# Fitting a minibinder to an archaeal nitroreductase domain

How does a small protein grip a surface that is both oily and charged? The target, an archaeal nitroreductase domain-containing protein, presents isoleucines and aromatic rings on its helices, bordered by lysines, arginines and exposed loop backbone. A binder must cover the nonpolar groups without stranding the polar ones away from water.

Target sequence: MRLQTAIDNRHSIREFEKRKVPKSVLKKLVNNAAKAPSASNAQPWRFYVISSSKKRDQIAAWTNETFKKIIKDKSPKKSNMKTKEIQRIAEKFYDNLGDAPNIILVYRKKERNEESYIRPNDISSVSAAVQNLILSAVEEKLGTCWVGTLKGSEKNLAKLLDIPSSHEIIASIIIGYPKKGSKVLLRKKKKLNEVLKFI

Starting binder, with 77 residues and three helices: GEFDLERALDDVLEVARPLSMPYDVTEEDVVEYGLEVVKERFLEHMKDSGGDPEAEFEEREDEFREAVREVVDDVFQ

This is the structural model for those sequences.
């Protein structure tokens, strides 16, 4: 697949076939992710590929708990029928993460007594690796979605997955084969002149 | 004091992210959801003002909706 085609076709996928992605394919994606540049060549990324259905389901449950807590804490106490319907639609997704069979968690390894600039550099480095992973998934005819609600479950994740305290979660990626007939949400992009200036 | 719109918009951003995941929730749906969040915060802030909080919200509703839309646009890109 040409690089431009992968960039053009990459969209977040939120409905998946239940069949698992083969481990050899997941290894290939992580190998491509690990080829990303990193600040000082630190390669701070640590990948946890979740293929166990039991662990996948537990992580999905924690994501759903985080979602429900956000809604309880931040949503209006009195809501109209439209607001309740929007919540029900979102609850359906978070009930099982669109049936995604695999999850890839990406951590950074913290440095002992690290300077304050190290964490932002690590986040940038991990983000580059994640983008490589996402584009590689397109070539393998897989869908991905970056899910942002696992930060509140970090202690639970550490216990479930035996993650060292030196590791901080940066990205949670659900991955699988896109469900046939599902629609891709095309997001509006800013015009080029809104994000580009020549100087 | 003055109503803290920026804090209310932080709450809007926090709910907008998870609500935007399902493909059948539109950007406009999330904007109206966020506006209800702002409305609740505004009415609570103004409840002891001696005025009419509902009427005051209605006077600024378009301002609030557009502020919410800007935050939601970042989520929907």
């Amino acid at each position: 697949m040409r690089l431009q085609t992968a960039i053009d076709n990459r969209h977040s996928i939120r409905e998946f076939e239940k069949r698992k992605v083969p481990k050899s394919v997941l290894k290939k994606l992580v190998n491509n992710a690990a080829k990303a540049p990193s600040a000082s060549n630190a390669q701070p990324w640590r990948f946890y590929v979740i293929s166990s259905s039991k662990k996948r389901d537990q992580i999905a449950a924690w994501t759903n708990e985080t979602f429900k807590k956000i809604i309880k804490d931040k949503s209006p106490k009195k809501s109209n029928m439209k607001t309740k319907e929007i919540q029900r639609i979102a609850e359906k997704f978070y009930d099982n993460l669109g049936d995604a069979p695999n999850i890839i968690l990406v951590y950074r390894k913290k440095e002992r007594n690290e300077e304050s600039y190290i964490r932002p550099n690590d986040i940038s480095s991990v983000s580059a690796a994640v983008q490589n992973l996402i584009l590689s998934a397109v070539e393998e005819k897989l869908g991905t979605c970056w899910v942002g609600t696992l930060k509140g479950s970090e202690k639970n994740l550490a216990k479930l997955l035996d993650i060292p305290s030196s590791h901080e979660i940066i990205a949670s990626i659900i991955i699988g084969y896109p469900k046939k007939g599902s629609k891709v949400l095309l997001r509006k992009k800013k015009k080029l002149n809104e994000v580009l200036k020549f100087i | 004091g003055e109503f803290d719109l920026e804090r209310a918009l932080d709450d809007v951003l926090e709910v907008a992210r998870p609500l935007s995941m399902p493909y059948d929730v539109t950007e406009e749906d999330v904007v109206e959801y966020g506006l209800e969040v702002v409305k609740e915060r505004f009415l609570e802030h103004m409840k002891d003002s001696g005025g009419d909080p509902e009427a005051e919200f209605e006077e600024r509703e378009d301002e609030f909706r557009e502020a919410v839309r800007e935050v939601v646009d970042d989520v929907f890109q």

All structures and outcomes here come from computational prediction and assessment of the interface, not from measurement. Each variant is made from the best design so far, the incumbent, and compared with it.

## Variant 1: L19G/Y23H/E36L/Q77N

Problem: L19, in the binder's first helix, rests against target I71 and I86, and loop residue Y23 against target E15 and K183. Binder E36 and Q77 only graze the surface. What follows from replacing all four?

Solution: Binding is predicted to weaken greatly, and no reliable bound arrangement emerges. Glycine removes a nonpolar side chain and can loosen a helix, a plausible cause but not an isolated one.

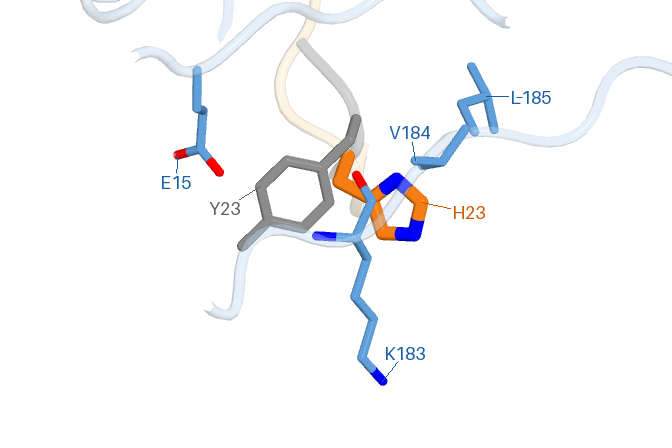
Y23H, overlaid on the earlier pose, with the old side chain gray, the new one orange and target E15, K183, V184 and L185 blue. In every panel, a dashed line is a polar contact in that particular model; the description keeps to bonds found in a majority of the models.

## Variant 2: Y23W/D24E

Problem: In the binder's loop, Y23 touches target E15 and K183, while D24 touches target I89. Do larger side chains of similar character matter?

Solution: Predicted binding is essentially unchanged, so the starting design stays. Tryptophan keeps only target K183, while glutamate retains target I89 but nears the like-charged target E15. The extra bulk seems to find nothing useful.

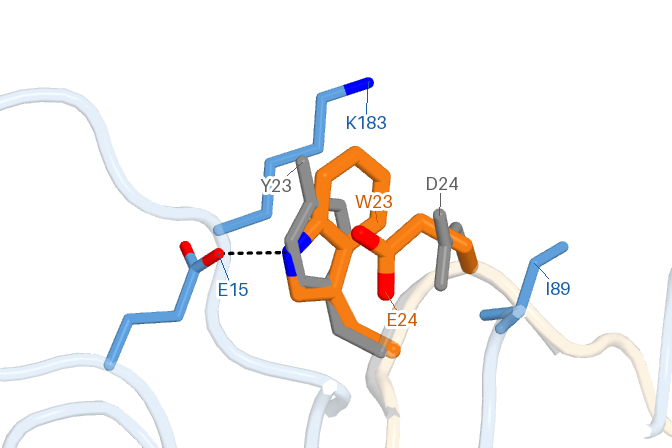
Y23W/D24E beside target E15, I89 and K183.

## Variant 3: E36K/V37E

Problem: On the binder's second helix, E36 skims target P76, N80 and T83, and V37 sits against that proline. How does a new charge pattern fare?

Solution: The pair is predicted to weaken binding sharply, leaving no dependable placement. Pressing a carboxylate against a nonpolar ring may be costly, as may adding lysine near a lysine-rich loop.

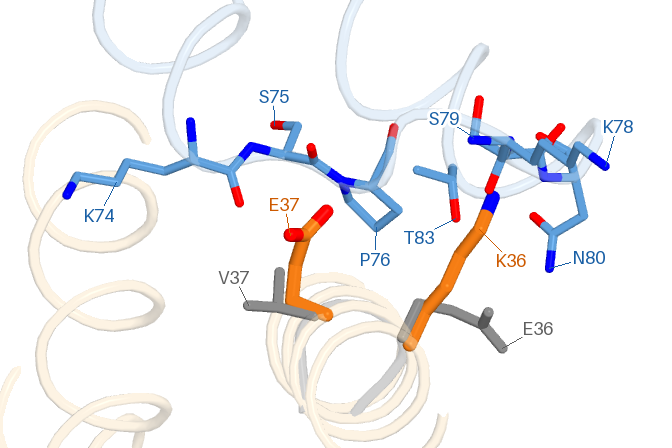
E36K/V37E, overlaid on the earlier pose, near target P76, K78, N80 and T83.

## Variant 4: V15L/D24E

Problem: Binder V15, in the first helix, touches target K74, and binder D24 touches target I89. What does one more carbon on each do?

Solution: It is predicted to strengthen binding, and both substitutions enter the incumbent. Leucine reaches target I70 and I71 as well as K74, while glutamate behaves as in variant 2. Better nonpolar coverage is the likelier explanation, although V15L is not tested alone.

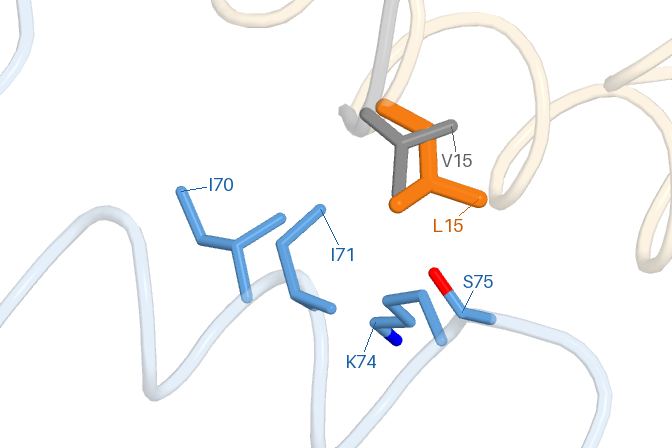
V15L with target I70, I71, K74 and S75.

## Variant 5: D11N/E14V/E40D

Problem: First-helix residues D11 and E14 form salt bridges with target K74. Second-helix E40 touches target P76 and hydrogen-bonds to the backbone of target K77. What if two acids become neutral and the third shortens?

Solution: Predicted binding weakens. Binder D40 preserves the backbone bond, but N11 merely touches target K74 and V14 hardly reaches it. Leaving that lysine without a countercharge probably explains the loss.

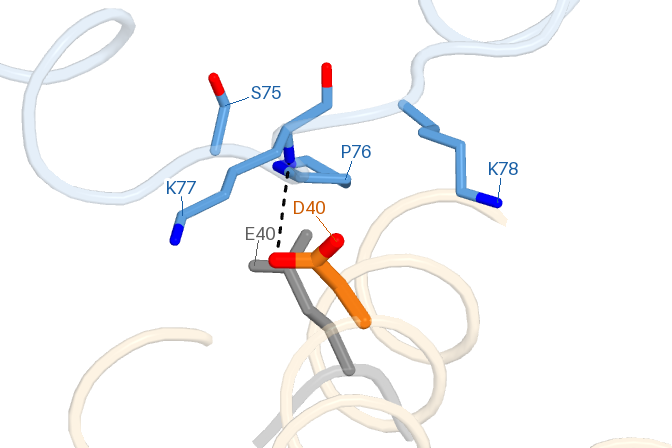
E40D beside target S75, P76, K77 and K78.

## Variant 6: Y23W/V37W/R41V/D74W

Problem: Binder Y23 now hydrogen-bonds to the backbone of target R14. In the second helix, V37 touches target P76 and R41 bonds to the backbone of target K74. Third-helix D74 pairs with target K190. Do three tryptophans and a valine suit these places?

Solution: Together they are predicted to weaken binding substantially. Binder W37 spreads over target K74, S75 and P76, but the backbone bonds and salt bridge disappear, and binder L15 leaves target I70 and I71. Added surface apparently cannot repay those losses.

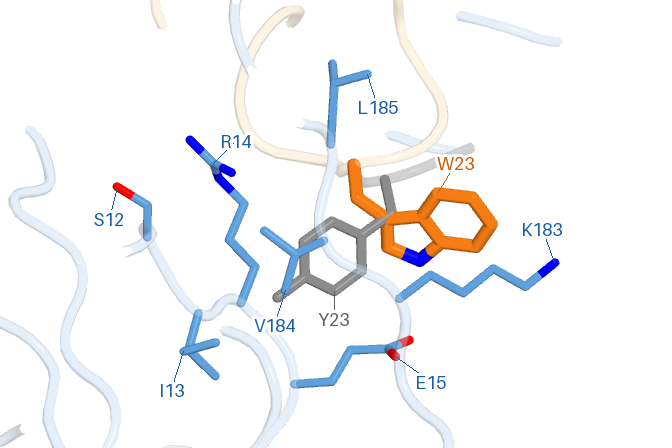
Y23W near target R14, E15, K183 and V184.

## Variant 7: E24K/D29Q/R41K

Problem: Binder E24 touches target I89, second-helix D29 forms a salt bridge with target K82, and binder R41 bonds to target backbone. What happens as the binder becomes less negative?

Solution: A large weakening is predicted, with no trustworthy complex to inspect. This lysine-rich site may prefer an acidic partner, and lysine may be a poor stand-in for arginine.

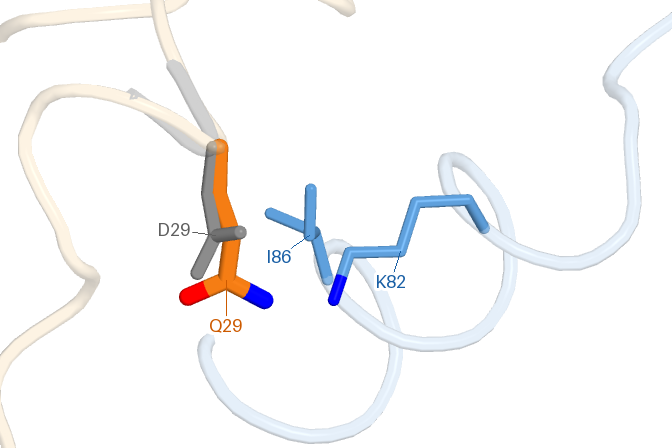
D29Q, overlaid on the earlier pose, with target K82 and I86.

## Variant 8: P18A/E36Y/R41K/F76Y

Problem: First-helix P18 lies against target F67, I70 and Y94. Binder E36 is peripheral, R41 holds its backbone bond, and third-helix F76 touches target R187. How does this combination compare?

Solution: It is predicted to weaken binding. Binder A18 gains a backbone bond to target Y94, and binder Y36 bonds to the backbone of target K78. However, binder K41 makes no lasting contact and Y76 scarcely any, and these losses may outweigh the gains.

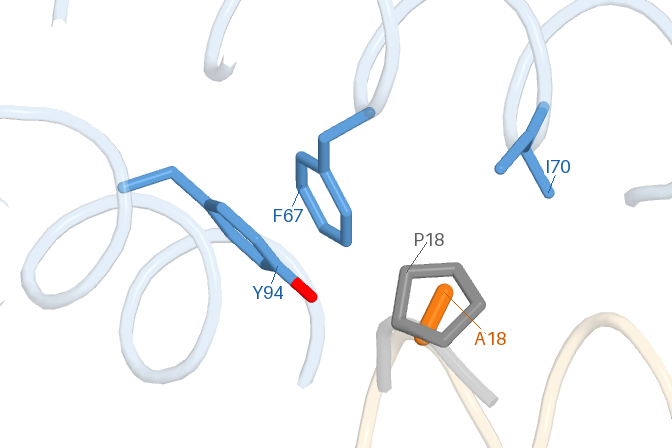
P18A with target F67, I70 and Y94.

## Variant 9: E14R/Y23W/Q77M

Problem: Binder E14 pairs with target K74, binder Y23 bonds to the backbone of target R14, and the binder's terminal Q77 touches target K190. What comes of a charge reversal and two more hydrophobic residues?

Solution: Binding is expected to weaken. Methionine lies along target K188 to K190, but the salt bridge and the tyrosine's hydrogen bond are gone. As in variant 5, losing binder E14 is a reasonable suspect.

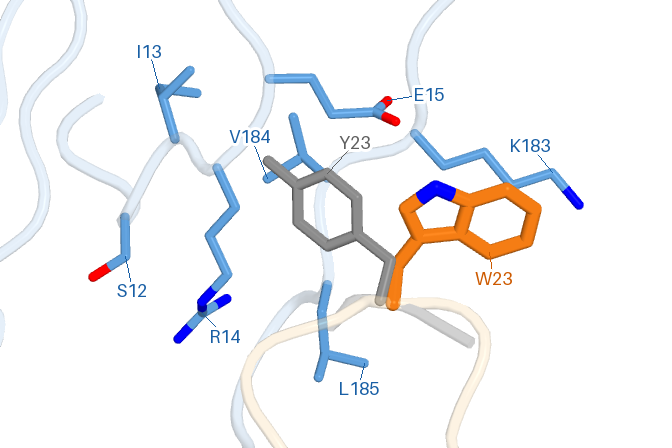
Y23W beside target R14, E15, K183 and L185.

## Variant 10: M21Q/P22F/Y23P/F76Y

Problem: Where the binder's first helix ends, M21 touches target F93 and Y94, P22 touches target I89 and A90, and Y23 bonds to target R14. Binder F76 meets target R187. What does rebuilding this corner do?

Solution: Predicted binding holds level, and the incumbent remains. Binder F22 spans target R14, I89, A90, F93 and Y94, and binder Q21 hydrogen-bonds to that tyrosine. Meanwhile the bond from binder Y23 vanishes and L19 leaves target F67 and I71, so gains and losses may cancel.

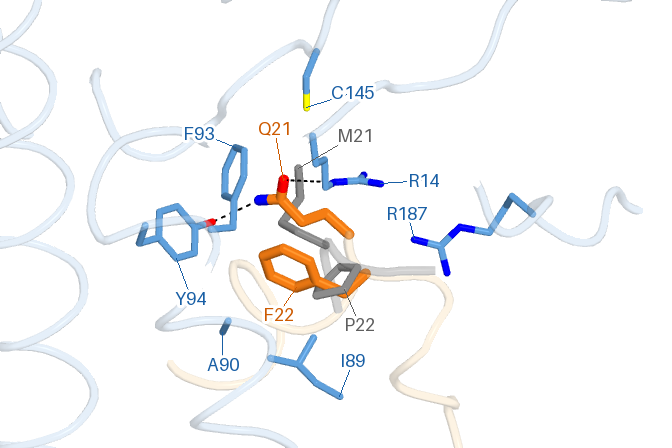
M21Q/P22F, with the old binder overlaid on the new pose, near target R14, I89, F93 and Y94.

## Variant 11: P18I/Y23P/E40D

Problem: Binder P18 touches target F67, I70 and Y94, while binder Y23 and E40 bond to the backbones of target R14 and K77, respectively. What if the helix gives up a proline, the loop gains one and the acid shortens?

Solution: The set is predicted to strengthen binding and becomes the incumbent. Binder I18 adds contact with target I71 and a backbone bond to target Y94. Binder D40 keeps its bond, while P23 makes little contact. Isoleucine plausibly fills the nonpolar patch better and suits a helix more than proline does.

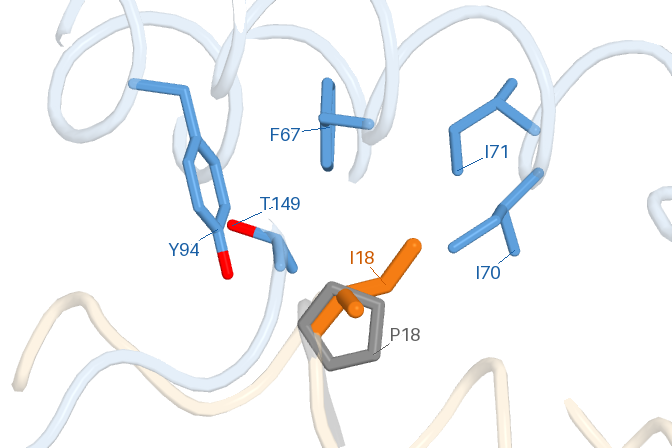
P18I among target F67, I70, I71 and Y94.

## Variant 12: P23K/D29S/D40M/R41V

Problem: Binder P23 brushes the surface, D29 touches target I86, and binder D40 and R41 bond to the backbones of target K77 and K74. How does exchanging all four turn out?

Solution: Modelled binding weakens markedly. Binder K23 gains a salt bridge to target E15, but the methionine and valine side chains cannot replace the backbone bonds, which probably anchor the second helix.

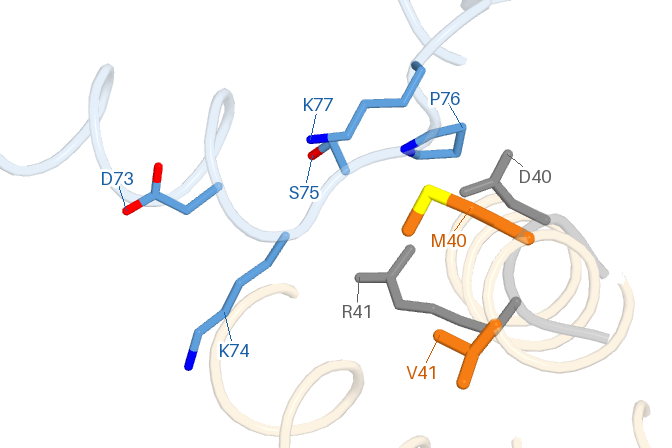
D40M/R41V along target D73 through K77.

## Variant 13: D11N/L19F/M21Q/P22F

Problem: Binder D11 pairs with target K74, and binder L19 touches target I86. Binder M21 covers target R14, F93 and Y94, and binder P22 covers target I89, A90 and F93. What do two amides and two aromatic rings bring?

Solution: They are predicted to strengthen binding, and all four carry forward. Binder F19 meets target I71, I86, Q87 and A90, while binder F22 spreads as in variant 10. The amides give up a salt bridge and methionine's packing. Since M21Q/P22F brings no net gain in that earlier setting, F19 or the pairing of the rings may be responsible.

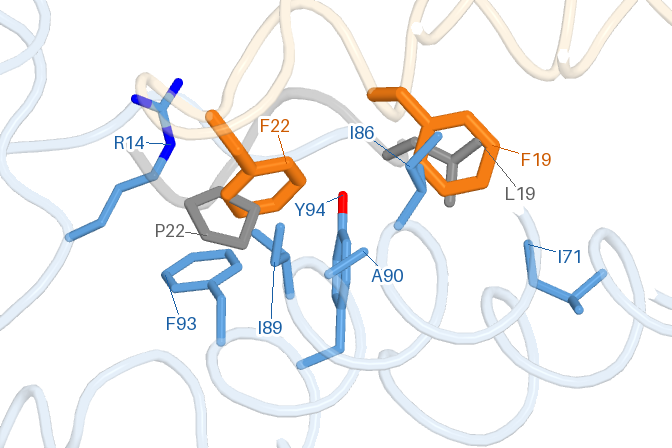
L19F/P22F against target I71, I86, I89, A90, F93 and Y94.

## Variant 14: N11D/E66A/F76Y

Problem: Binder N11 touches target K74, while third-helix E66 and F76 have no persistent partner. Does restoring the acid matter?

Solution: No clear change in binding is predicted, and the incumbent stands. The salt bridge returns, but binder R41 loses its bonds to target D73 and S75. With binder E14 already pairing with the lysine, another acid may be redundant.

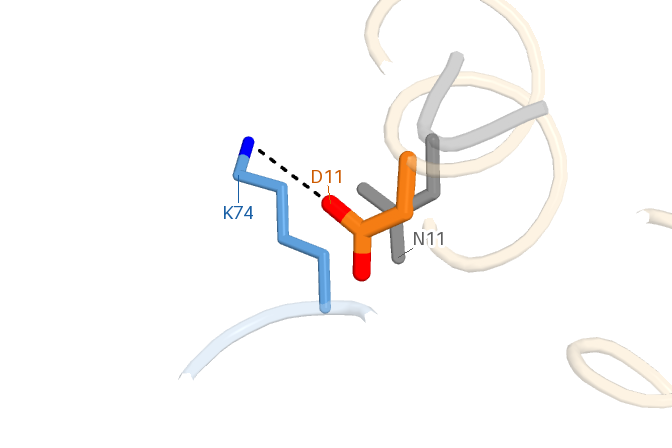
N11D beside target K74.

## Variant 15: E44D/F76Y

Problem: Neither second-helix E44 nor third-helix F76 steadily touches the target. Do conservative substitutions there register?

Solution: Computed binding stays about the same, and neither is kept. Binder D44 only brushes target K77 and the tyrosine remains unengaged, so both probably lie outside the working interface.

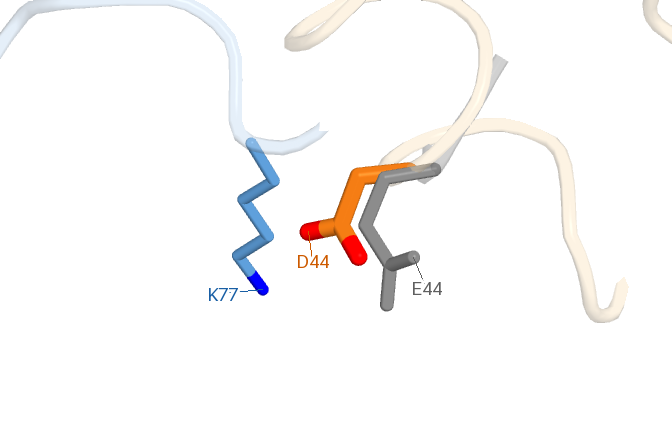
E44D near target K77.

## Variant 16: E66A/F76Y

Problem: Binder E66 and F76 lack lasting contacts. What do their substitutions do without N11D?

Solution: They leave predicted binding much as it is and are not adopted. Neither new side chain engages the target, which suggests that they mask no real benefit of N11D in variant 14.

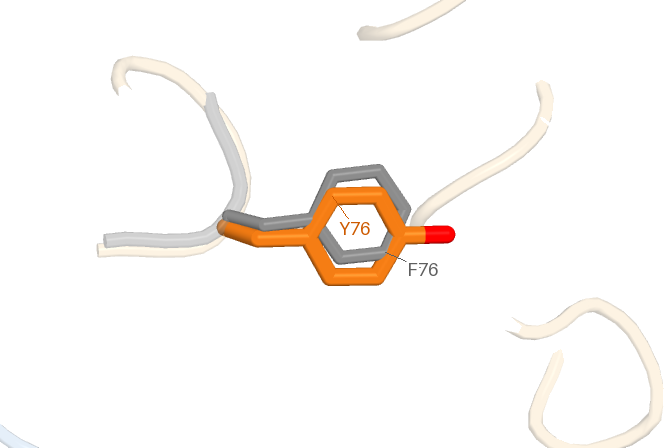
F76Y, with no target residue close enough to draw.

## Variant 17: L15Q/E36W/D40T/R41E

Problem: Binder L15 touches target K74, and binder E36 skims the surface. Binder D40 bonds to the backbone of target K77, and binder R41 now to that of target D73, K74 and S75. How does this stretch receive new partners?

Solution: The substitutions are predicted to weaken binding severely. Binder Q15 bonds to target K74 and S75, and binder W36 to target K78, but positions 40 and 41 lose their bonds and binder Y33 loses packing. Glutamate cannot donate hydrogen bonds to backbone carbonyls, a likely part of the cost.

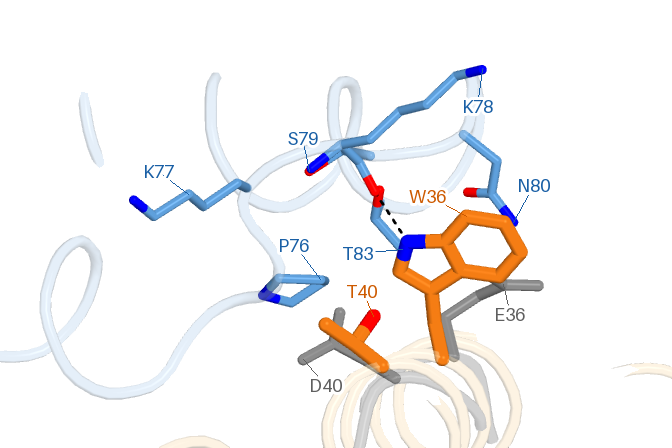
E36W/D40T near target P76, K77, K78 and T83.

## Variant 18: Q21L/E24H/V25E/R41Q

Problem: Binder Q21 bonds through its backbone to target R14. Loop residues E24 and V25 touch target I89, the valine also meeting target I86, and binder R41 holds target backbone. What does this reshuffling of polarity do?

Solution: Predicted binding weakens greatly, and no credible placement remains to explain why. Putting a charge against isoleucines and removing the arginine are both plausible causes.

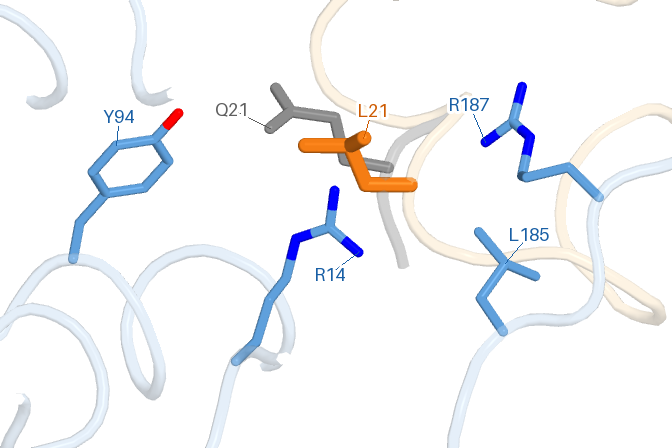
Q21L, overlaid on the earlier pose, with target R14, Y94, L185 and R187.

## What the target asks of a binder

The best design is variant 13, predicted to bind far more strongly than the start. It carries D11N/V15L/P18I/L19F/M21Q/P22F/Y23P/D24E/E40D.

Final sequence: GEFDLERALDNVLELARIFSQFPEVTEEDVVEYGLEVVKDRFLEHMKDSGGDPEAEFEEREDEFREAVREVVDDVFQ

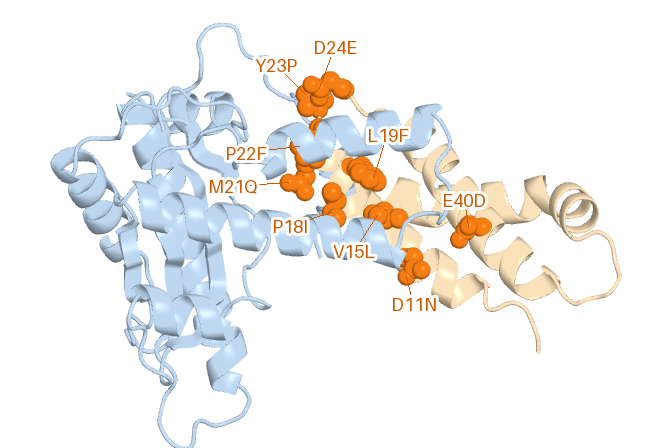
The final complex, with the target pale blue, the binder pale orange and side chains that differ from the start as orange spheres.

Because substitutions come in groups, preferences at single positions are inferences. The predictions favor generous nonpolar side chains over the target's helices: leucine at binder position 15, isoleucine at 18, and phenylalanine at 19 and 22, alongside the original V25. Binder Y33, never varied, adds packing and hydrogen bonds to target S75 and Q87.

Around this core, they favor acids at binder positions 14 and 29, facing target K74 and K82, and an acid at 40 with arginine at 41 to hold the target backbone from D73 to K77. Every variant that replaces binder R41, even with lysine, is predicted to weaken binding. Binder positions 11, 23, 44, 66 and 76 appear more forgiving. The predictions argue against glycine at 19, charges at 25 or 37, and trading the second helix's bonds to target backbone for bulk at the rim.